Q: A tyrosine, the only aromatic residue of the site, sits in a loop beside a helical surface rich in acidic and small nonpolar side chains. The target is the archaeal molybdopterin synthase sulfur carrier subunit.

Target: MLVVFRAYGPVRDAVGAKTVERELPPDATLEDLLAELLAEHPDLADLLYADGDLGDAVSLTVDGVSVSRLDGLETTLSPGDEVRAAPPIHGG

Starting nanobody: EVQLVESGGGLVQPGRSLTLSCAASGFTVSDYLMGWYRQAPGKQRELVAAIFKEITFYADSVKGRFTISRDNAKNSIYLQMNSLRPEDTALYYCAALNPTTGVDYWGQGTQVTVSS

How are its variants compared?

A: Structures and outcomes are computed, not measured: each change in binding reflects how a structure prediction model rates that variant's interface. Numbering runs sequentially along each chain, not by an antibody scheme.

Q: The first step combines L33W in the binder's CDR1 with A50L and K53R in CDR2. What happens?

A: A large predicted loss. Originally, binder L33 rests on target A35, L38 and A39, binder A50 grazes A39, and binder K53 forms salt bridges with target E31 and D32. The variant cannot be placed reliably, so its contacts offer no explanation.

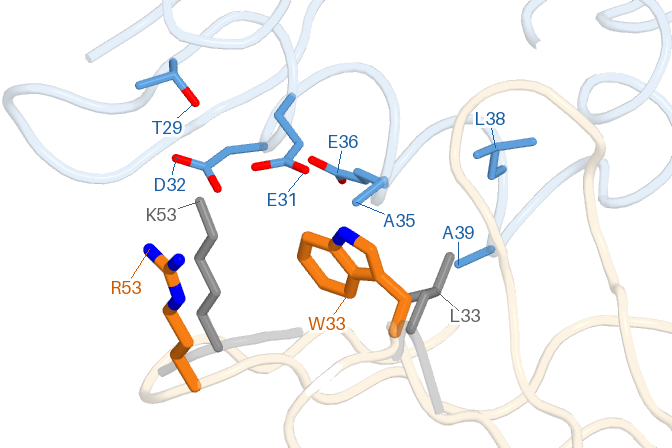
L33W and K53R, laid onto the earlier pose near target E31, D32, A35 and A39, with old side chains gray, new ones orange and target residues blue. In every panel, a dashed line is a polar contact in that particular model; the discussion ignores those that don't recur across predictions.

Q: What about P99M, in CDR3?

A: It ranks far higher and becomes the working design. Proline touches only target Y49. Methionine lies against target E31, L34, A35 and L38, while its backbone hydrogen-bonds to Y49. A flexible nonpolar chain probably fills space along the helix, outweighing the contacts lost between binder L97 and target P42, and binder T100 and target D53.

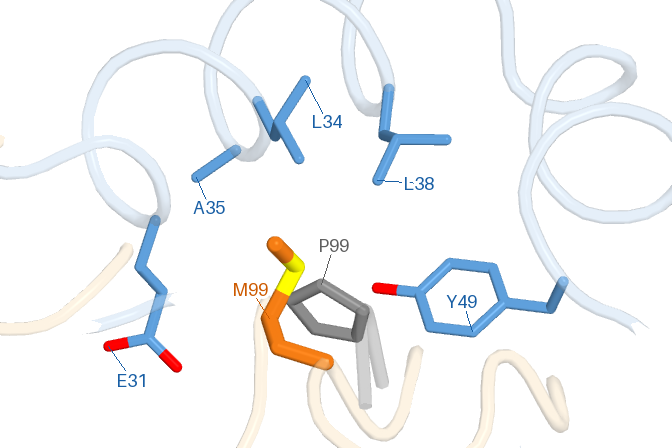
P99M with target E31, L34, A35, L38 and Y49.

Q: And D104W, in the same loop?

A: A predicted gain, and it is carried forward. Aspartate has no stable partner, whereas tryptophan packs against target P42 and hydrogen-bonds to its backbone. Aromatic rings pair well with proline, which may explain the gain, although binder T101 loosens from target G52.

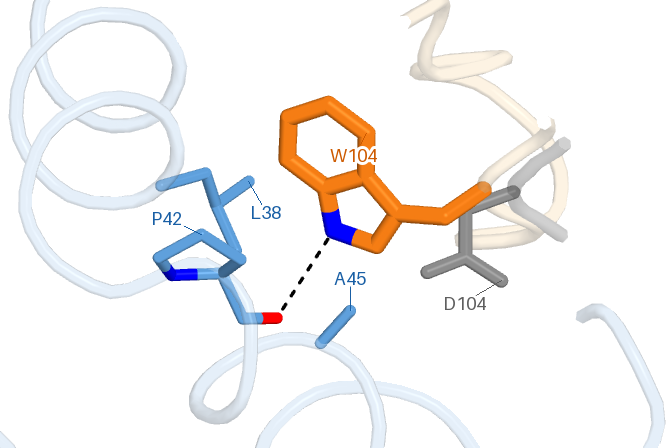
D104W with target L38, P42 and A45.

Q: What does M99G do?

A: Predicted affinity is lower, so methionine stays. Glycine keeps the backbone hydrogen bond to target Y49 but loses the helix packing, suggesting that the side chain itself matters.

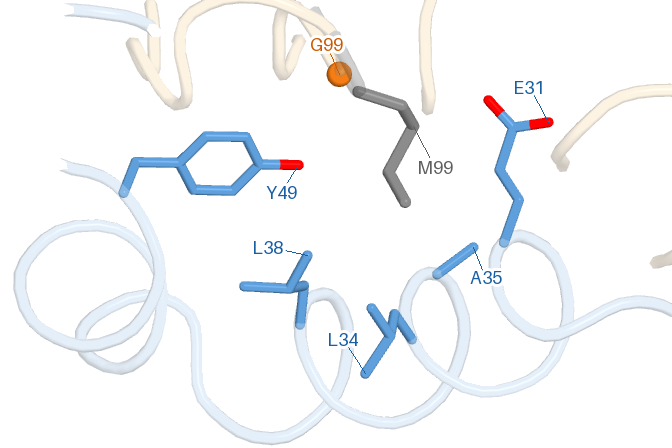
M99G with target E31, L34, A35, L38 and Y49.

Q: Suppose L33W and K53R come with I55L, in CDR2?

A: That variant is far less likely to bind, by the model. Binder W33 gains a hydrogen bond to the backbone of target A35 but leaves L38. Arginine keeps both salt bridges and adds a hydrogen bond to target T29, while leucine, like isoleucine, touches target P25 and D32. Framework L47 loses target E40. Tryptophan may be too bulky here, but this step does not isolate it.

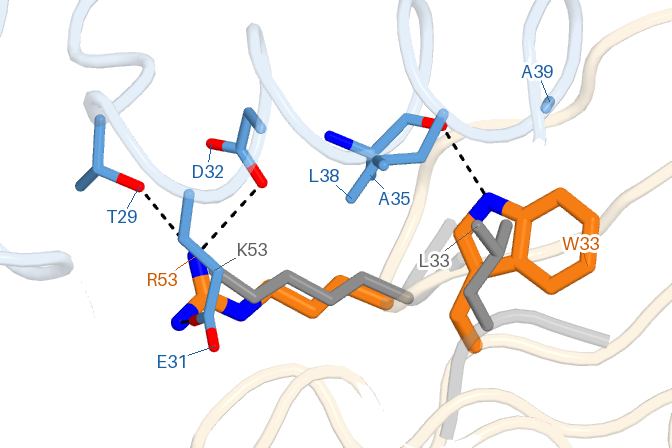
L33W and K53R with target T29, E31, D32, A35, L38 and A39.

Q: How about F57R in CDR2, with T101H and W104K in CDR3?

A: It ranks lower, despite new polar contacts. Arginine trades packing on target A35 and E36 for salt bridges with E36 and E40, but nears the like charge of target R22. Histidine hydrogen-bonds to the backbone of target G52. Lysine keeps the contacts with target P42 and adds salt bridges to D43 and D46. Repulsion or the missing aromatic rings could be responsible.

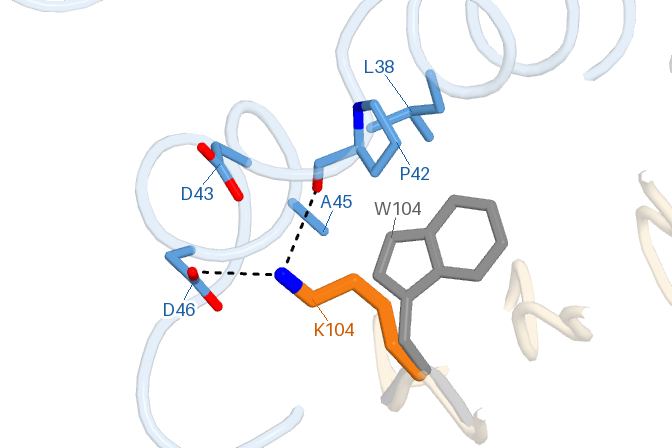
W104K with target P42, D43 and D46.

Q: And T101S alone?

A: Predicted affinity is about the same. Threonine only skims target Y49, G52 and D53, and serine settles against G52 without evident benefit.

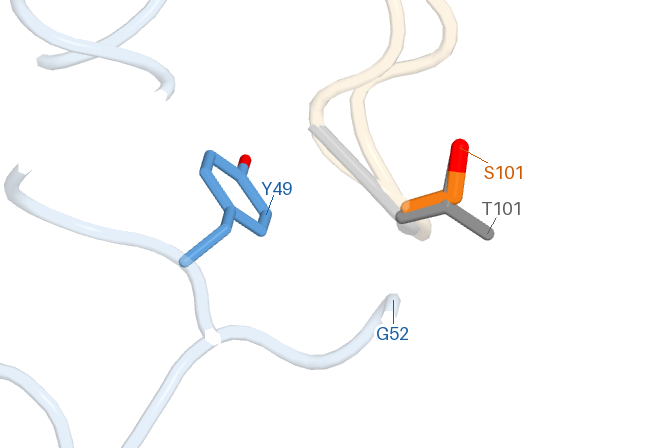
T101S with target Y49 and G52.

Q: What about T101N?

A: Again, no clear predicted change. Asparagine also meets target G52, so that contact seems to count for little. The working design keeps T101.

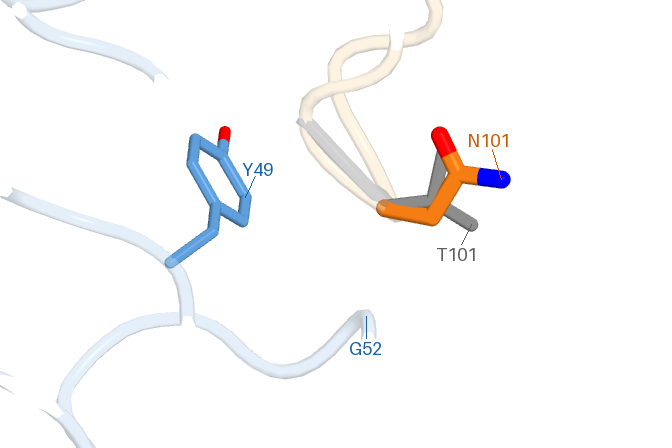
T101N with target Y49 and G52.

Q: What comes of L33V, A50Y and K53Y together?

A: The variant ranks about level and is not kept. Valine retains only target A35, binder Y50 reaches target E36 and A39, and binder Y53 gives up the salt bridges. Elsewhere, binder M99 gains target L73 and binder W104 gains target A39, while binder F57 leaves the helix. These changes may offset one another.

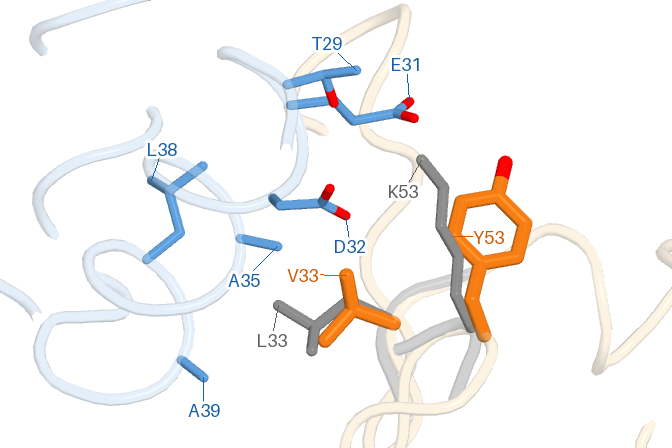
L33V and K53Y with target E31, D32, A35, L38 and A39.

Q: How does F57R fare by itself?

A: It is about as likely to bind, by the model, so phenylalanine stays. A salt bridge with target E36 replaces packing on A35 and E36, apparently an even trade. The earlier loss with F57R therefore probably involves T101H, W104K or the combination.

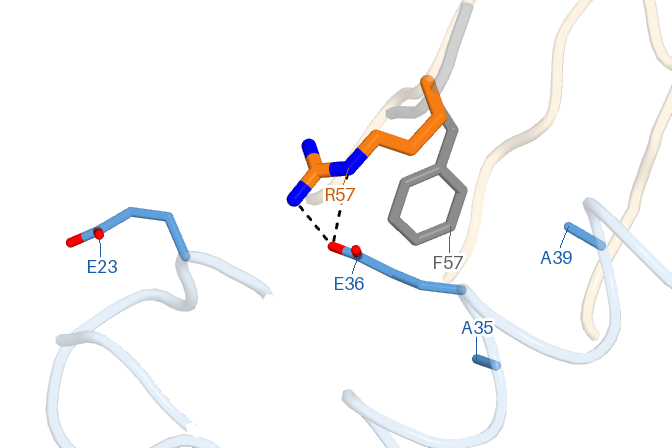
F57R with target E23, A35, E36 and A39.

Q: And L97F, in CDR3?

A: Neither a predicted gain nor a loss. Leucine touches target L38, and phenylalanine extends to A45 and Y49 too, while binder F57 loses target A35. The wider reach brings no net advantage.

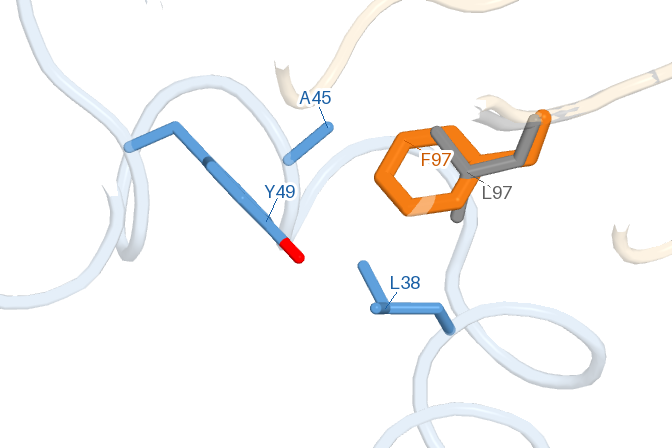
L97F with target L38, A45 and Y49.

Q: What if that position turns polar, with L97N?

A: The ranking hardly moves. Asparagine only brushes target L38 and A45, but binder W104 picks up L38 and binder T101 meets target G52, perhaps compensating. Leucine remains.

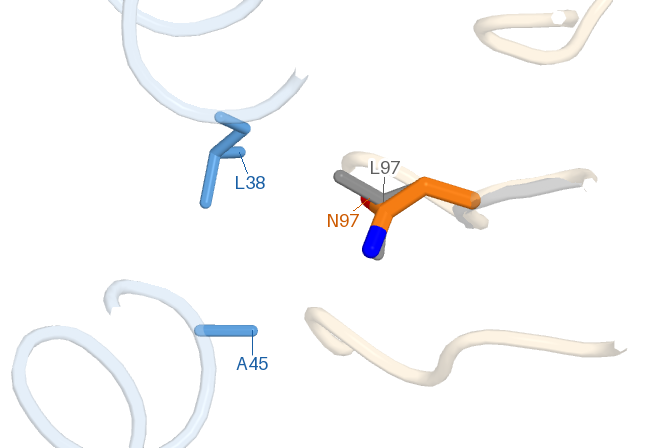
L97N with target L38 and A45.

Q: What does T100F do, further along CDR3?

A: It leaves predicted affinity essentially unchanged. Threonine sits loosely by target Y49, G52, D53, L54 and L73. Phenylalanine rests against L73, which seems to add little.

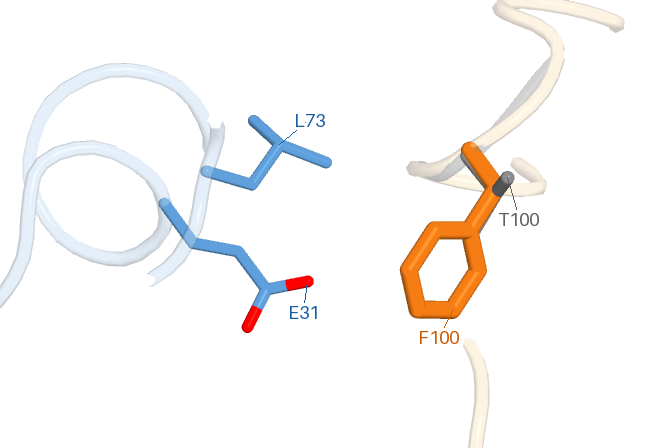
T100F with target E31 and L73.

Q: How about F57N, M99Y and T101S in one step?

A: It ranks far lower. Asparagine replaces the ring's helix packing with a hydrogen bond to target E40. Tyrosine keeps most of methionine's contacts and bonds to the backbone of target E31, but loses L34. Serine hardly reaches the target loop. Since T101S alone is neutral, suspicion falls on the other two mutations, possibly through a poor fit of the rigid tyrosine.

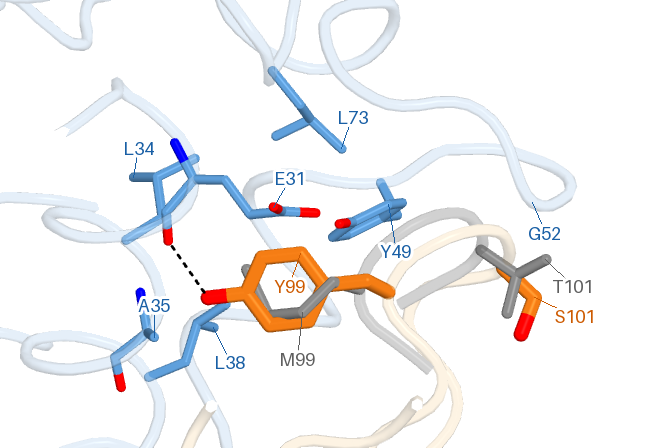
M99Y and T101S with target E31, L34, A35, L38, Y49 and G52.

Q: And T100L?

A: The model finds it no more or less likely to bind. Leucine skims the same target loop residues as threonine, suggesting a peripheral position.

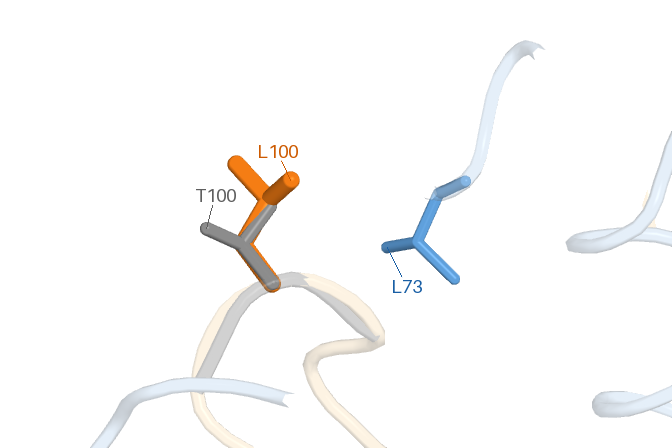
T100L with target L73.

Q: What about F52M, in CDR2?

A: It roughly ties with the working design and is not adopted. Methionine covers target E31 and A35 as phenylalanine does, so the ring seems dispensable. Binder T101 gains target G52, while binder L33 loses target L38.

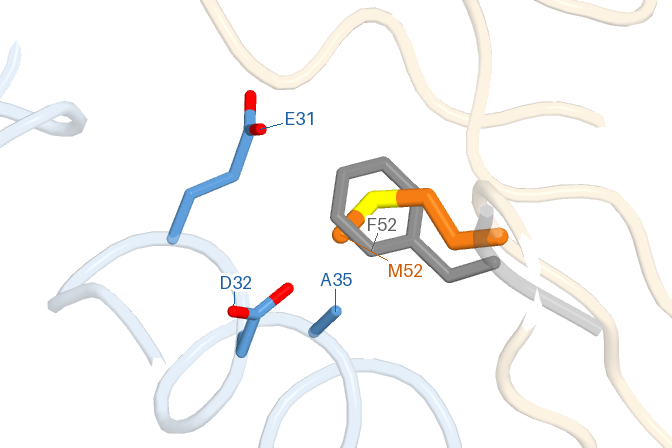
F52M with target E31, D32 and A35.

Q: What happens with I55M, F57L and T100S?

A: Predicted affinity is higher, and all three enter the working design. Binder position 55 moves from target P25 and D32 onto A35 and E36, which phenylalanine previously covered, while binder L57 lies against target E40. Serine stays in slight contact with the target loops. The CDR2 pair may fit the helix better together, but no single mutation can take the credit.

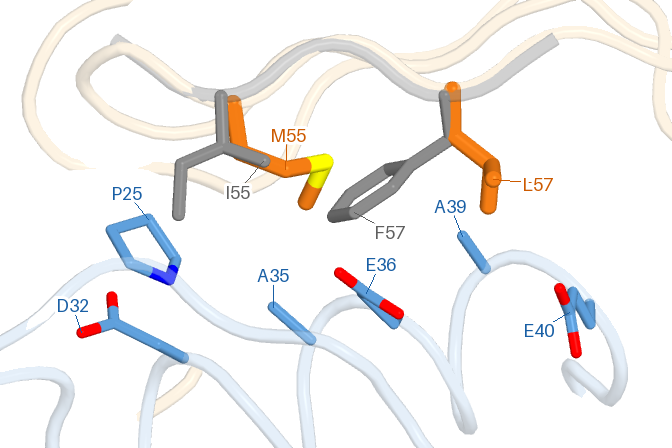
F57L and I55M with target P25, D32, A35, E36 and E40.

Q: And K53R on its own?

A: No appreciable predicted change, so lysine stays. Either positive side chain pairs with target E31 and D32. Although the background differs, this points toward L33W in the two large losses that include both mutations.

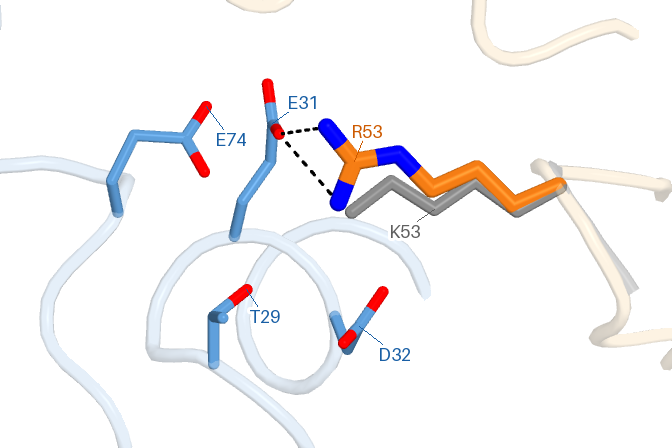
K53R with target T29, E31, D32 and E74.

Q: What does L33N do?

A: It ranks about the same and is not kept. Asparagine holds target A35 and hydrogen-bonds to its backbone, but loses L38 and A39. Binder M55 shifts from target E36 toward P25 and D32. Size may matter more than polarity at position 33.

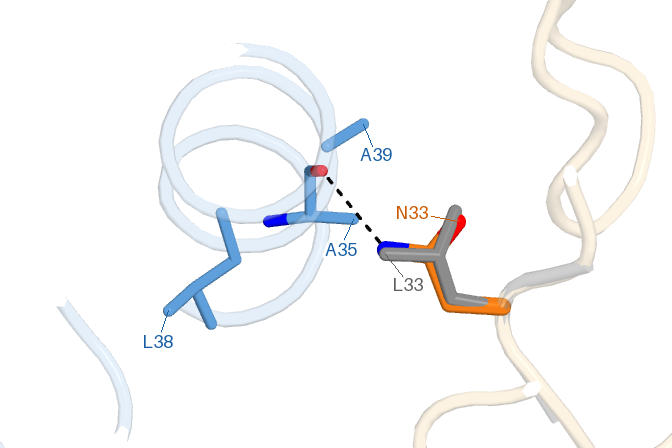
L33N with target A35, L38 and A39.

Q: Which design is best overall?

A: The one carrying I55M, F57L, P99M, T100S and D104W. It ranks far higher than the start, and its interface is predicted with confidence.

Final sequence: EVQLVESGGGLVQPGRSLTLSCAASGFTVSDYLMGWYRQAPGKQRELVAAIFKEMTLYADSVKGRFTISRDNAKNSIYLQMNSLRPEDTALYYCAALNMSTGVWYWGQGTQVTVSS

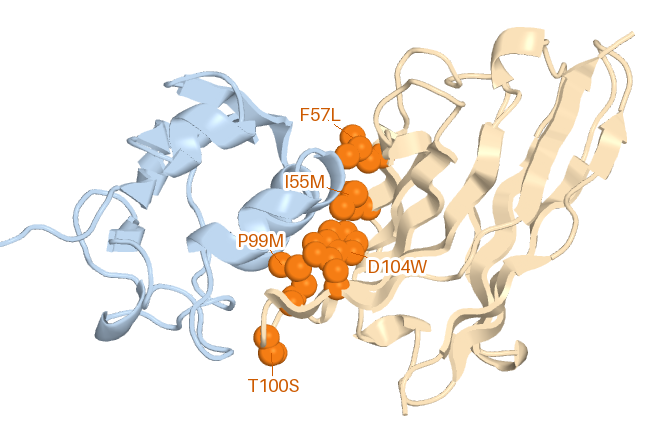
The final complex, with the target pale blue, the binder pale orange and side chains that differ from the start as orange spheres.

Q: What does this target want from a binder?

A: The predictions favor nonpolar packing along its helical surface. The clearest support is for binder M99, a flexible chain reaching target L34 and L38, and binder W104, an aromatic ring on target P42. Binder M55 and L57, favored in combination with S100, cover target A35, E36 and E40.

Around them, binder position 52 accepts phenylalanine or methionine, and lysine or arginine at 53 suits target E31 and D32, though that charge may be replaceable. Framework Y37 and L47 contact the target around A39, but are never varied. Binder positions 97, 100 and 101 tolerate each single mutation tried.

The predictions disfavor proline or glycine at binder position 99, along with the combinations containing L33W, M99Y with F57N, or W104K with T101H. Although the site is acidic, extra salt bridges and hydrogen bonds do not by themselves raise predicted affinity.